User: How can a nanobody grip a site where nonpolar side chains lie among charged ones? The target is a DUF370 domain-containing protein from a Thermotogota bacterium.

Target: MFRQFGKGVFVNLERVMGVFSVNNSIARKIRDSADFSSKVLNLTYGTQTRAIILMDSGHVVLLPEKSERIKQKIAKTVNRVQR

Starting nanobody: QVQLVESGGGLAKPGGSLRLSCVATGTISDIVSMGWYRQAPGKDRELVAEIGSDGDTKYADSVKGRFTISRDDAKNAVYLQMSDLKSEDTAVYYCNIEALEFGPGRVRVIDYWGQGTRVTVSS

Here is the predicted structure of the unmutated complex.
Amino acid sequence: MFRQFGKGVFVNLERVMGVFSVNNSIARKIRDSADFSSKVLNLTYGTQTRAIILMDSGHVVLLPEKSERIKQKIAKTVNRVQR
Amino acid sequence: QVQLVESGGGLAKPGGSLRLSCVATGTISDIVSMGWYRQAPGKDRELVAEIGSDGDTKYADSVKGRFTISRDDAKNAVYLQMSDLKSEDTAVYYCNIEALEFGPGRVRVIDYWGQGTRVTVSS
């Protein structure tokens, strides 16, 4: 299940482990670790990073959209389960 | 296990006000939206109001200008301020929370529902 985030970039939503605001303290640790391993994918196109997507591969996708908006887009794409 | 606890229902006169509250027991991660639905006797459940994690709101036409949804993220709580109540507002009101669940090889929306709180508007 893929969703487009920017031109020519598709993210497999089944490989997403989390979506974090750039202001979240855990996001800094995740981003620093990915940067050390050369696994940062910058899709901000020169604007301020507002959110990151953590992939199960350890890659981190940087996006200019707020995490709330990204989560809403994901929710429109995926299946629903009641609890 | 997460439960949604509604309160604030009861009896009101036409033109009156009530404030519904809904609080989650425990932590719900990755909330997308919170809302209120209602079901009157003999009718289908309908959306009353919804507030997204981004703050955007959505109201049924029948309640616009009279009802206000709000939330408190620190408490995982959602509120419905009901003003200028009418007999047509009589129903059981249900709290709903939509959240994303991320996991290996899947991602899905989880809908949580409360048990309902009754609102009766009569003279």

Expert: It has to cover nonpolar surface while leaving charges with water or a partner. All structures and binding effects here are computed, not measured. Numbering is sequential along each chain, rather than by an antibody scheme, and each round is compared with the working design, the best so far.

User: Binder F102, in CDR3, touches target V16, M17, G18, V19 and I74. Weaker or stronger with F102Y?

Expert: Neither, by prediction, so F102 stays. Tyrosine keeps those contacts except I74, and binder V107 leaves target L13. The shared aromatic ring probably does most of the work.

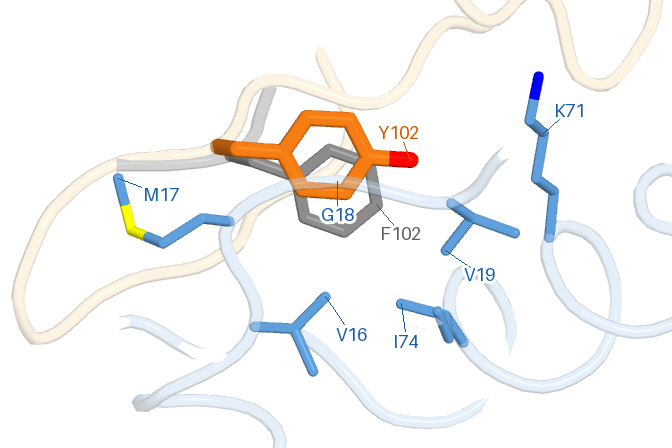
F102Y near target V16 to V19 and I74, with the old side chain gray, the new orange and target residues blue. The close-ups each come from a single predicted structure, whose polar contacts are dashed; a bond that most other predictions lack is treated as absent in the text.

User: In CDR3, E98 forms a salt bridge with target R80. Does E98Q reduce binding?

Expert: No, predicted binding increases, and E98Q joins the working design. Glutamine only grazes target N79, but binder V109 gains packing against target V78 and N79. Binder E101 loses its salt bridge to target R83, while binder R108 leaves target V81 and the like-charged R83. The loop may settle better overall.

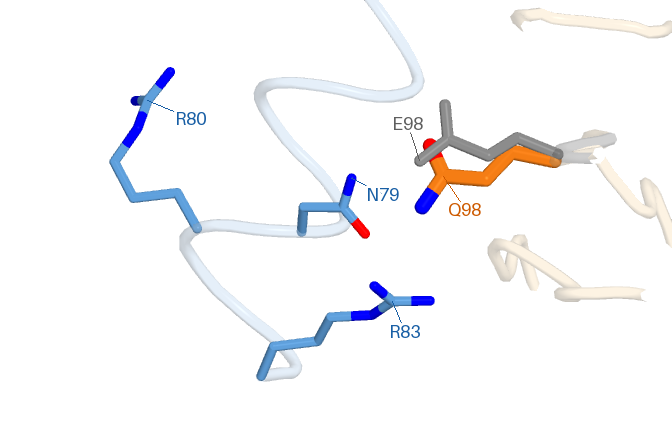
E98Q with target N79, R80 and R83.

User: Also in CDR3, L100 touches target K71, I74 and A75, F102 covers its patch, and D111 now has no steady partner. Are L100F, F102R and D111L favourable together?

Expert: No, they are predicted to be very unfavourable and are dropped. No reliable bound arrangement emerges. Disrupted nonpolar packing is plausible, but no single substitution can be blamed.

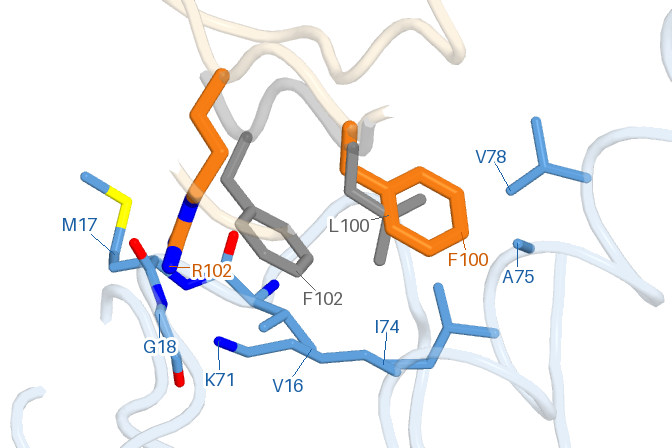
L100F and F102R overlaid on the earlier pose, near target M17, K71 and I74.

User: The backbone of CDR3's G105 hydrogen-bonds to that of target E14. Does G105N leave affinity intact?

Expert: Yes, predicted affinity is intact, and G105 stays. Asparagine bonds to target R15 instead, and binder R106 also loses its backbone bond to E14. Gain and loss may cancel.

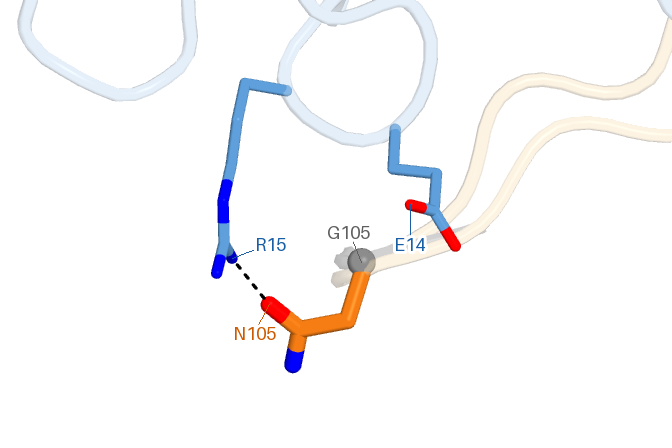
G105N with target E14 and R15.

User: V32, in CDR1, rests against target K71, Q72 and A75. Should I prioritize V32L?

Expert: No, modelled binding falls, so valine stays. Leucine touches only K71, and binder S53, D54 and L100 lose contact with target E68, Q72 and A75, respectively. The longer side chain probably pushes its neighbours off the helix.

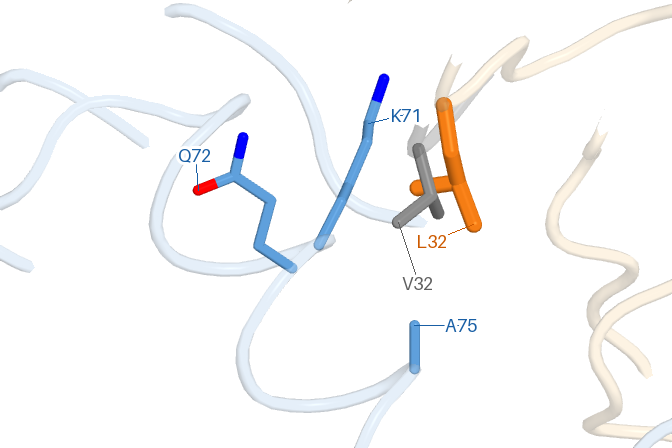
V32L with target K71, Q72 and A75.

User: D54, in CDR2, has a salt bridge to target R69 and both touches and hydrogen-bonds to target Q72. With D54L as the only difference, would binding remain the same?

Expert: No, it is expected to increase, and D54L is carried forward. Leucine lies against target E68 and R69, while binder D56 takes over the bond to Q72. Binder P104 meets target M17, though binder R106 releases target E14. Leucine probably suits the hydrocarbon stems of those charged side chains.

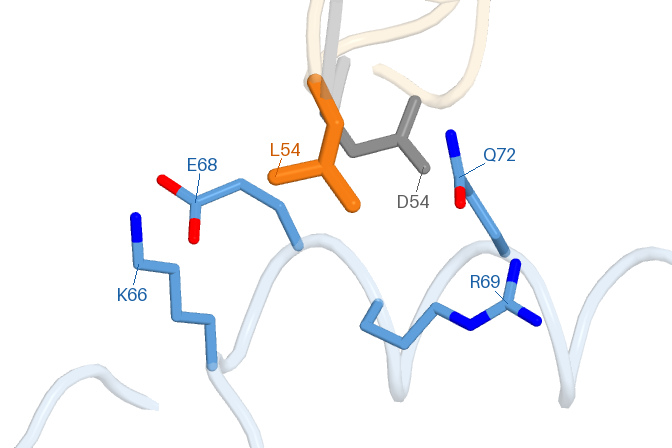
D54L with target E68, R69 and Q72.

User: CDR3's V109 sits against target A75, V78 and N79. Weaker or stronger with V109T?

Expert: Neither, as computed, so it is not adopted. Threonine keeps the packing and hydrogen-bonds to target N79 and Q82. Binder R106 regains target E14, while binder D111 loses a salt bridge with target R83. The new bonds may merely repay the cost of taking a hydroxyl out of water.

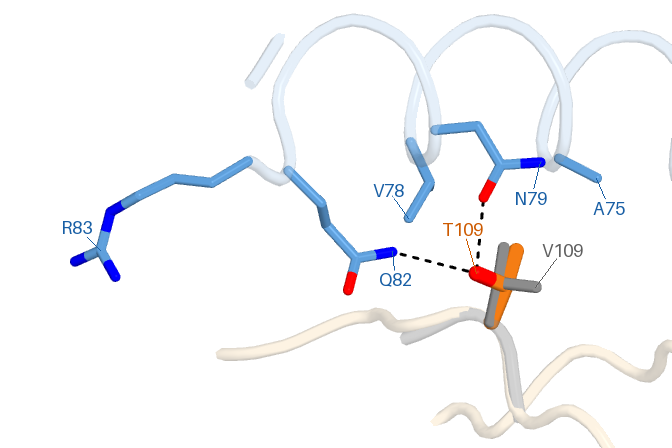
V109T with target A75, V78, N79 and Q82.

User: Its neighbour I110 has no lasting target contact. Does I110V reduce binding?

Expert: No, predicted binding holds, and I110 stays. Valine finds no steady partner either, which probably explains the tolerance, although binder R106 regains its backbone bond to target E14.

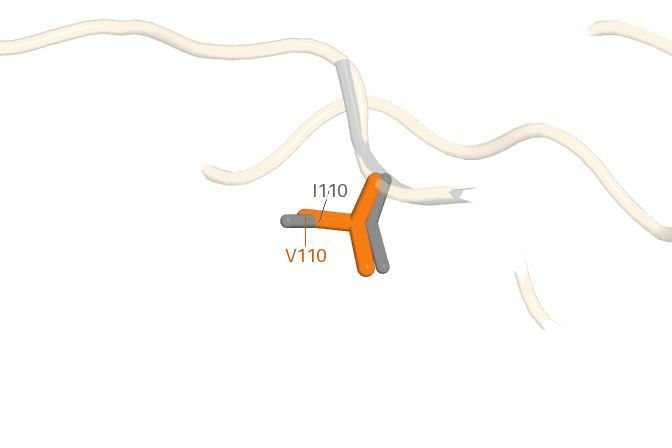
I110V, with no target residue close enough to draw.

User: S53, in CDR2, touches target E68. Is S53R a favourable change?

Expert: No, it is predicted to be strongly unfavourable and is discarded. The binder cannot be placed with confidence. Arginine might have paired with E68, but its bulk and charge may sit badly near target R69 and K71.

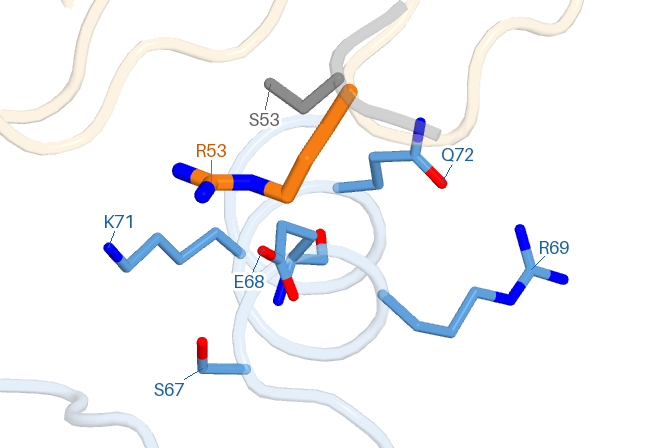
S53R overlaid on the earlier pose, near target E68, R69 and K71.

User: Binder S53 touches target E68, binder V109 meets target A75, V78 and N79, and binder D111 pairs with target R83. Do S53M, V109T and D111H together leave affinity intact?

Expert: Predicted affinity actually increases, and all three enter the working design. Methionine lies against E68, threonine keeps its packing and bonds to target N79 and Q82, and histidine has no steady contact. Binder Q98 and R106 gain bonds to target N79 and E14, respectively, while binder P104 leaves target M17. V109T alone is neutral, so the gain seems to need at least one of the others.

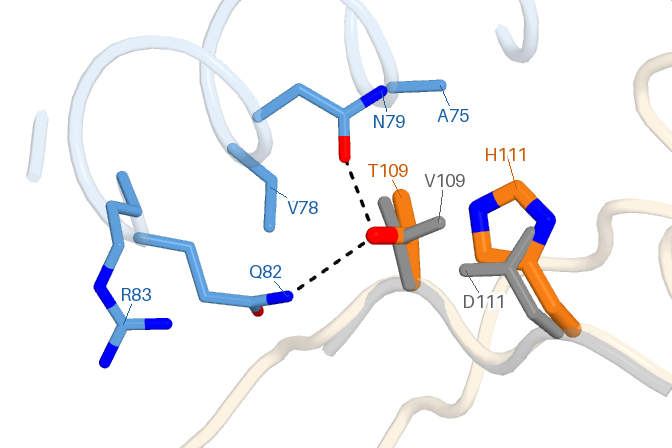
V109T and D111H with target V78, N79, Q82 and R83.

User: Binder F102 still covers target V16 to V19 and I74. Should I prioritize F102R alone?

Expert: No, computed binding falls sharply, so F102 stays. Arginine touches only target M17, bonding to its backbone, and binder G105 and R106 lose their backbone bonds to target E14. A flexible, charged group seems a poor replacement for a ring on this nonpolar patch.

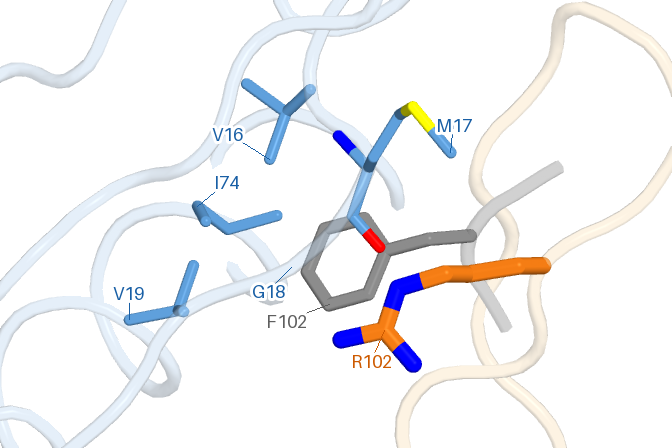
F102R with target V16 to V19 and I74.

User: Binder L100 lies against target K71, I74 and A75. Would binding remain the same with only L100K?

Expert: No, it is expected to decrease greatly, and leucine stays. There is no dependable pose to inspect, but lysine would probably bring charge onto nonpolar surface beside the positive K71.

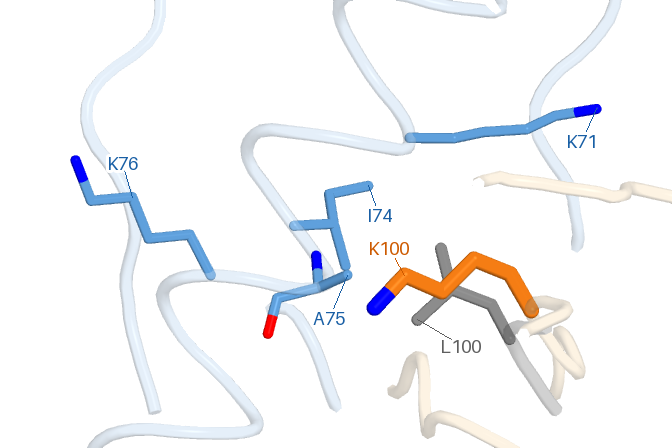
L100K overlaid on the earlier pose, near target K71, I74 and A75.

User: Binder L54 touches target E68 and R69. Weaker or stronger with L54F?

Expert: Much weaker, by prediction, so L54 stays. Phenylalanine keeps only R69, and binder V32 loses target Q72. A rigid ring may fit worse than a branched chain, though these modest changes hardly explain so large a drop.

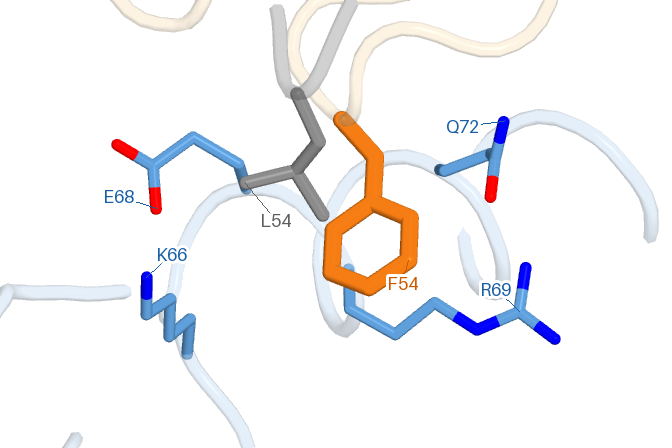
L54F with target E68, R69 and Q72.

User: Binder F102 covers its nonpolar patch, binder R106 bonds to target E14's backbone, and binder T109 engages target A75, V78, N79 and Q82. Do F102K, R106N and T109D together reduce binding?

Expert: Yes, predicted binding drops steeply, and none is kept. No convincing complex forms in the model. Losing the ring is a suspect, given F102R, but the three effects cannot be separated.

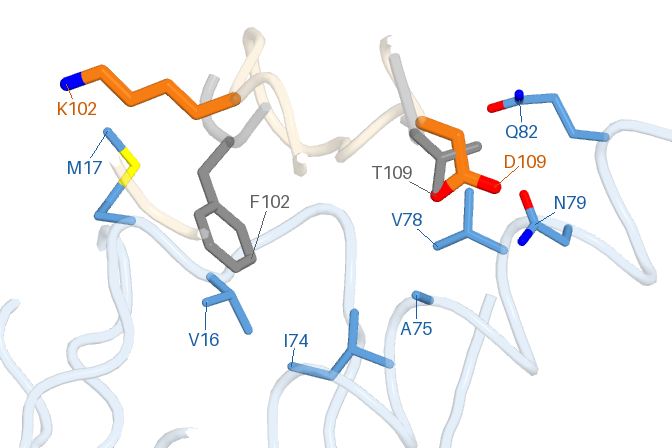
F102K and T109D overlaid on the earlier pose, near target M17, I74, V78 and N79.

User: Binder G105 still bonds to target E14, backbone to backbone. Is G105R favourable?

Expert: It is neutral in the predictions, so glycine stays. Arginine keeps that bond despite lying near the like-charged target R15. The side chain here probably matters little, as asparagine also suggests.

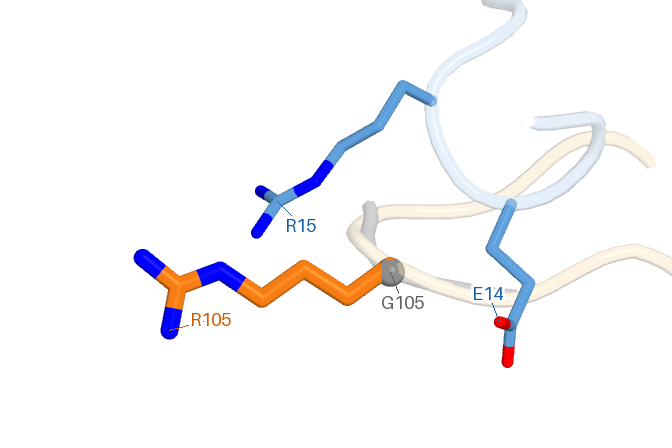
G105R with target E14 and R15.

User: Binder L100 remains against target K71, I74 and A75. Does L100W leave affinity intact?

Expert: No, modelled affinity drops heavily, and the substitution is rejected. The binder's placement becomes uncertain. Tryptophan is probably too bulky, which with L100K suggests that size and nonpolar character both matter.

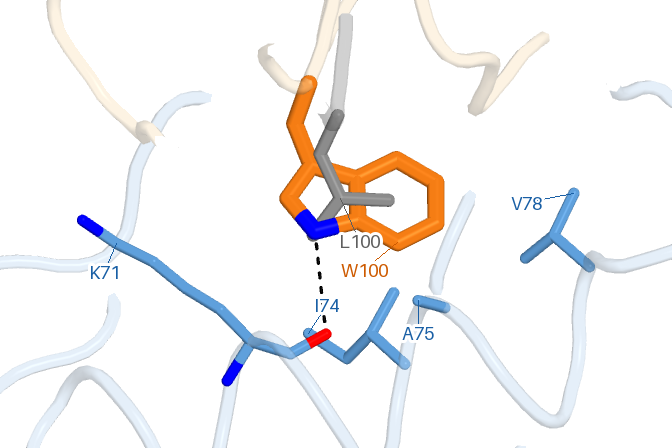
L100W overlaid on the earlier pose, near target K71, I74 and A75.

User: D30, in CDR1, lies against target K71 and forms a salt bridge with it. Should I prioritize D30E?

Expert: No, predicted binding falls, so D30 stays. Glutamate keeps the salt bridge but loses the packing. Its extra methylene probably spoils a close fit.

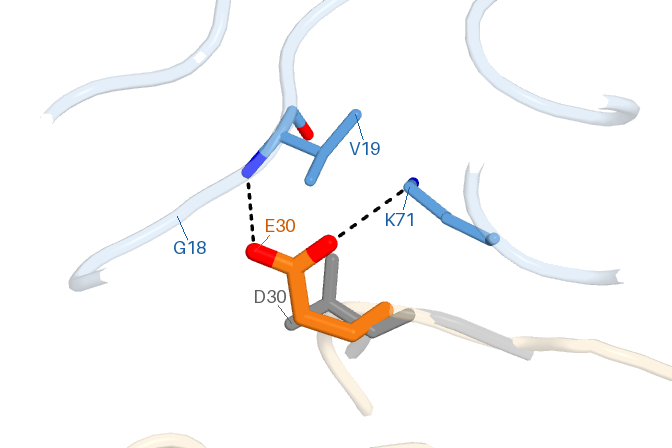
D30E with target G18, V19 and K71.

User: Which design comes out best?

Expert: The one carrying S53M, D54L, E98Q, V109T and D111H. It is predicted to bind far better than the start, with a confidently modelled interface.

Final nanobody: QVQLVESGGGLAKPGGSLRLSCVATGTISDIVSMGWYRQAPGKDRELVAEIGMLGDTKYADSVKGRFTISRDDAKNAVYLQMSDLKSEDTAVYYCNIQALEFGPGRVRTIHYWGQGTRVTVSS

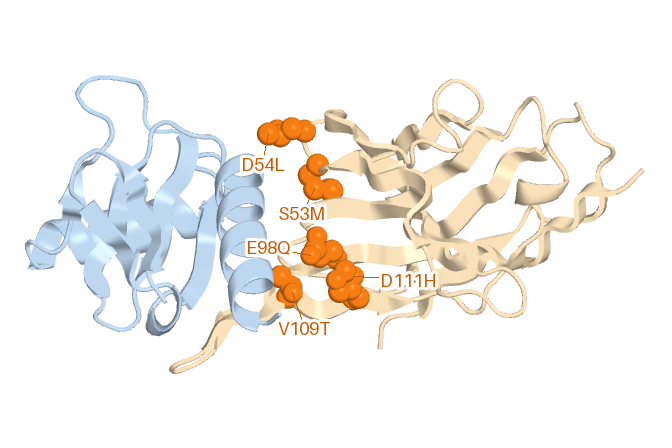
The whole final complex, with the target pale blue, the binder pale orange and side chains that differ from the start as orange spheres.

User: What does this target want from a binder?

Expert: The predictions favour closely fitted nonpolar side chains in CDR3: an aromatic ring at 102 over target V16 to V19, and leucine at 100 against target K71, I74 and A75. In CDR1 they favour short residues, with aspartate at 30 for target K71 and valine at 32 against the same helix. In CDR2 they favour leucine at 54 across target E68 and R69.

Near target N79, they prefer neutral glutamine to glutamate at binder position 98. Binder M53, T109 and H111 are supported as a set, while positions 105 and 110 tolerate the substitutions tried.

They argue against positive charge at binder positions 53, 100 and 102, and against larger side chains in place of D30, V32, L54 and L100. Salt bridges need not all be preserved, since each predicted improvement gives up at least one.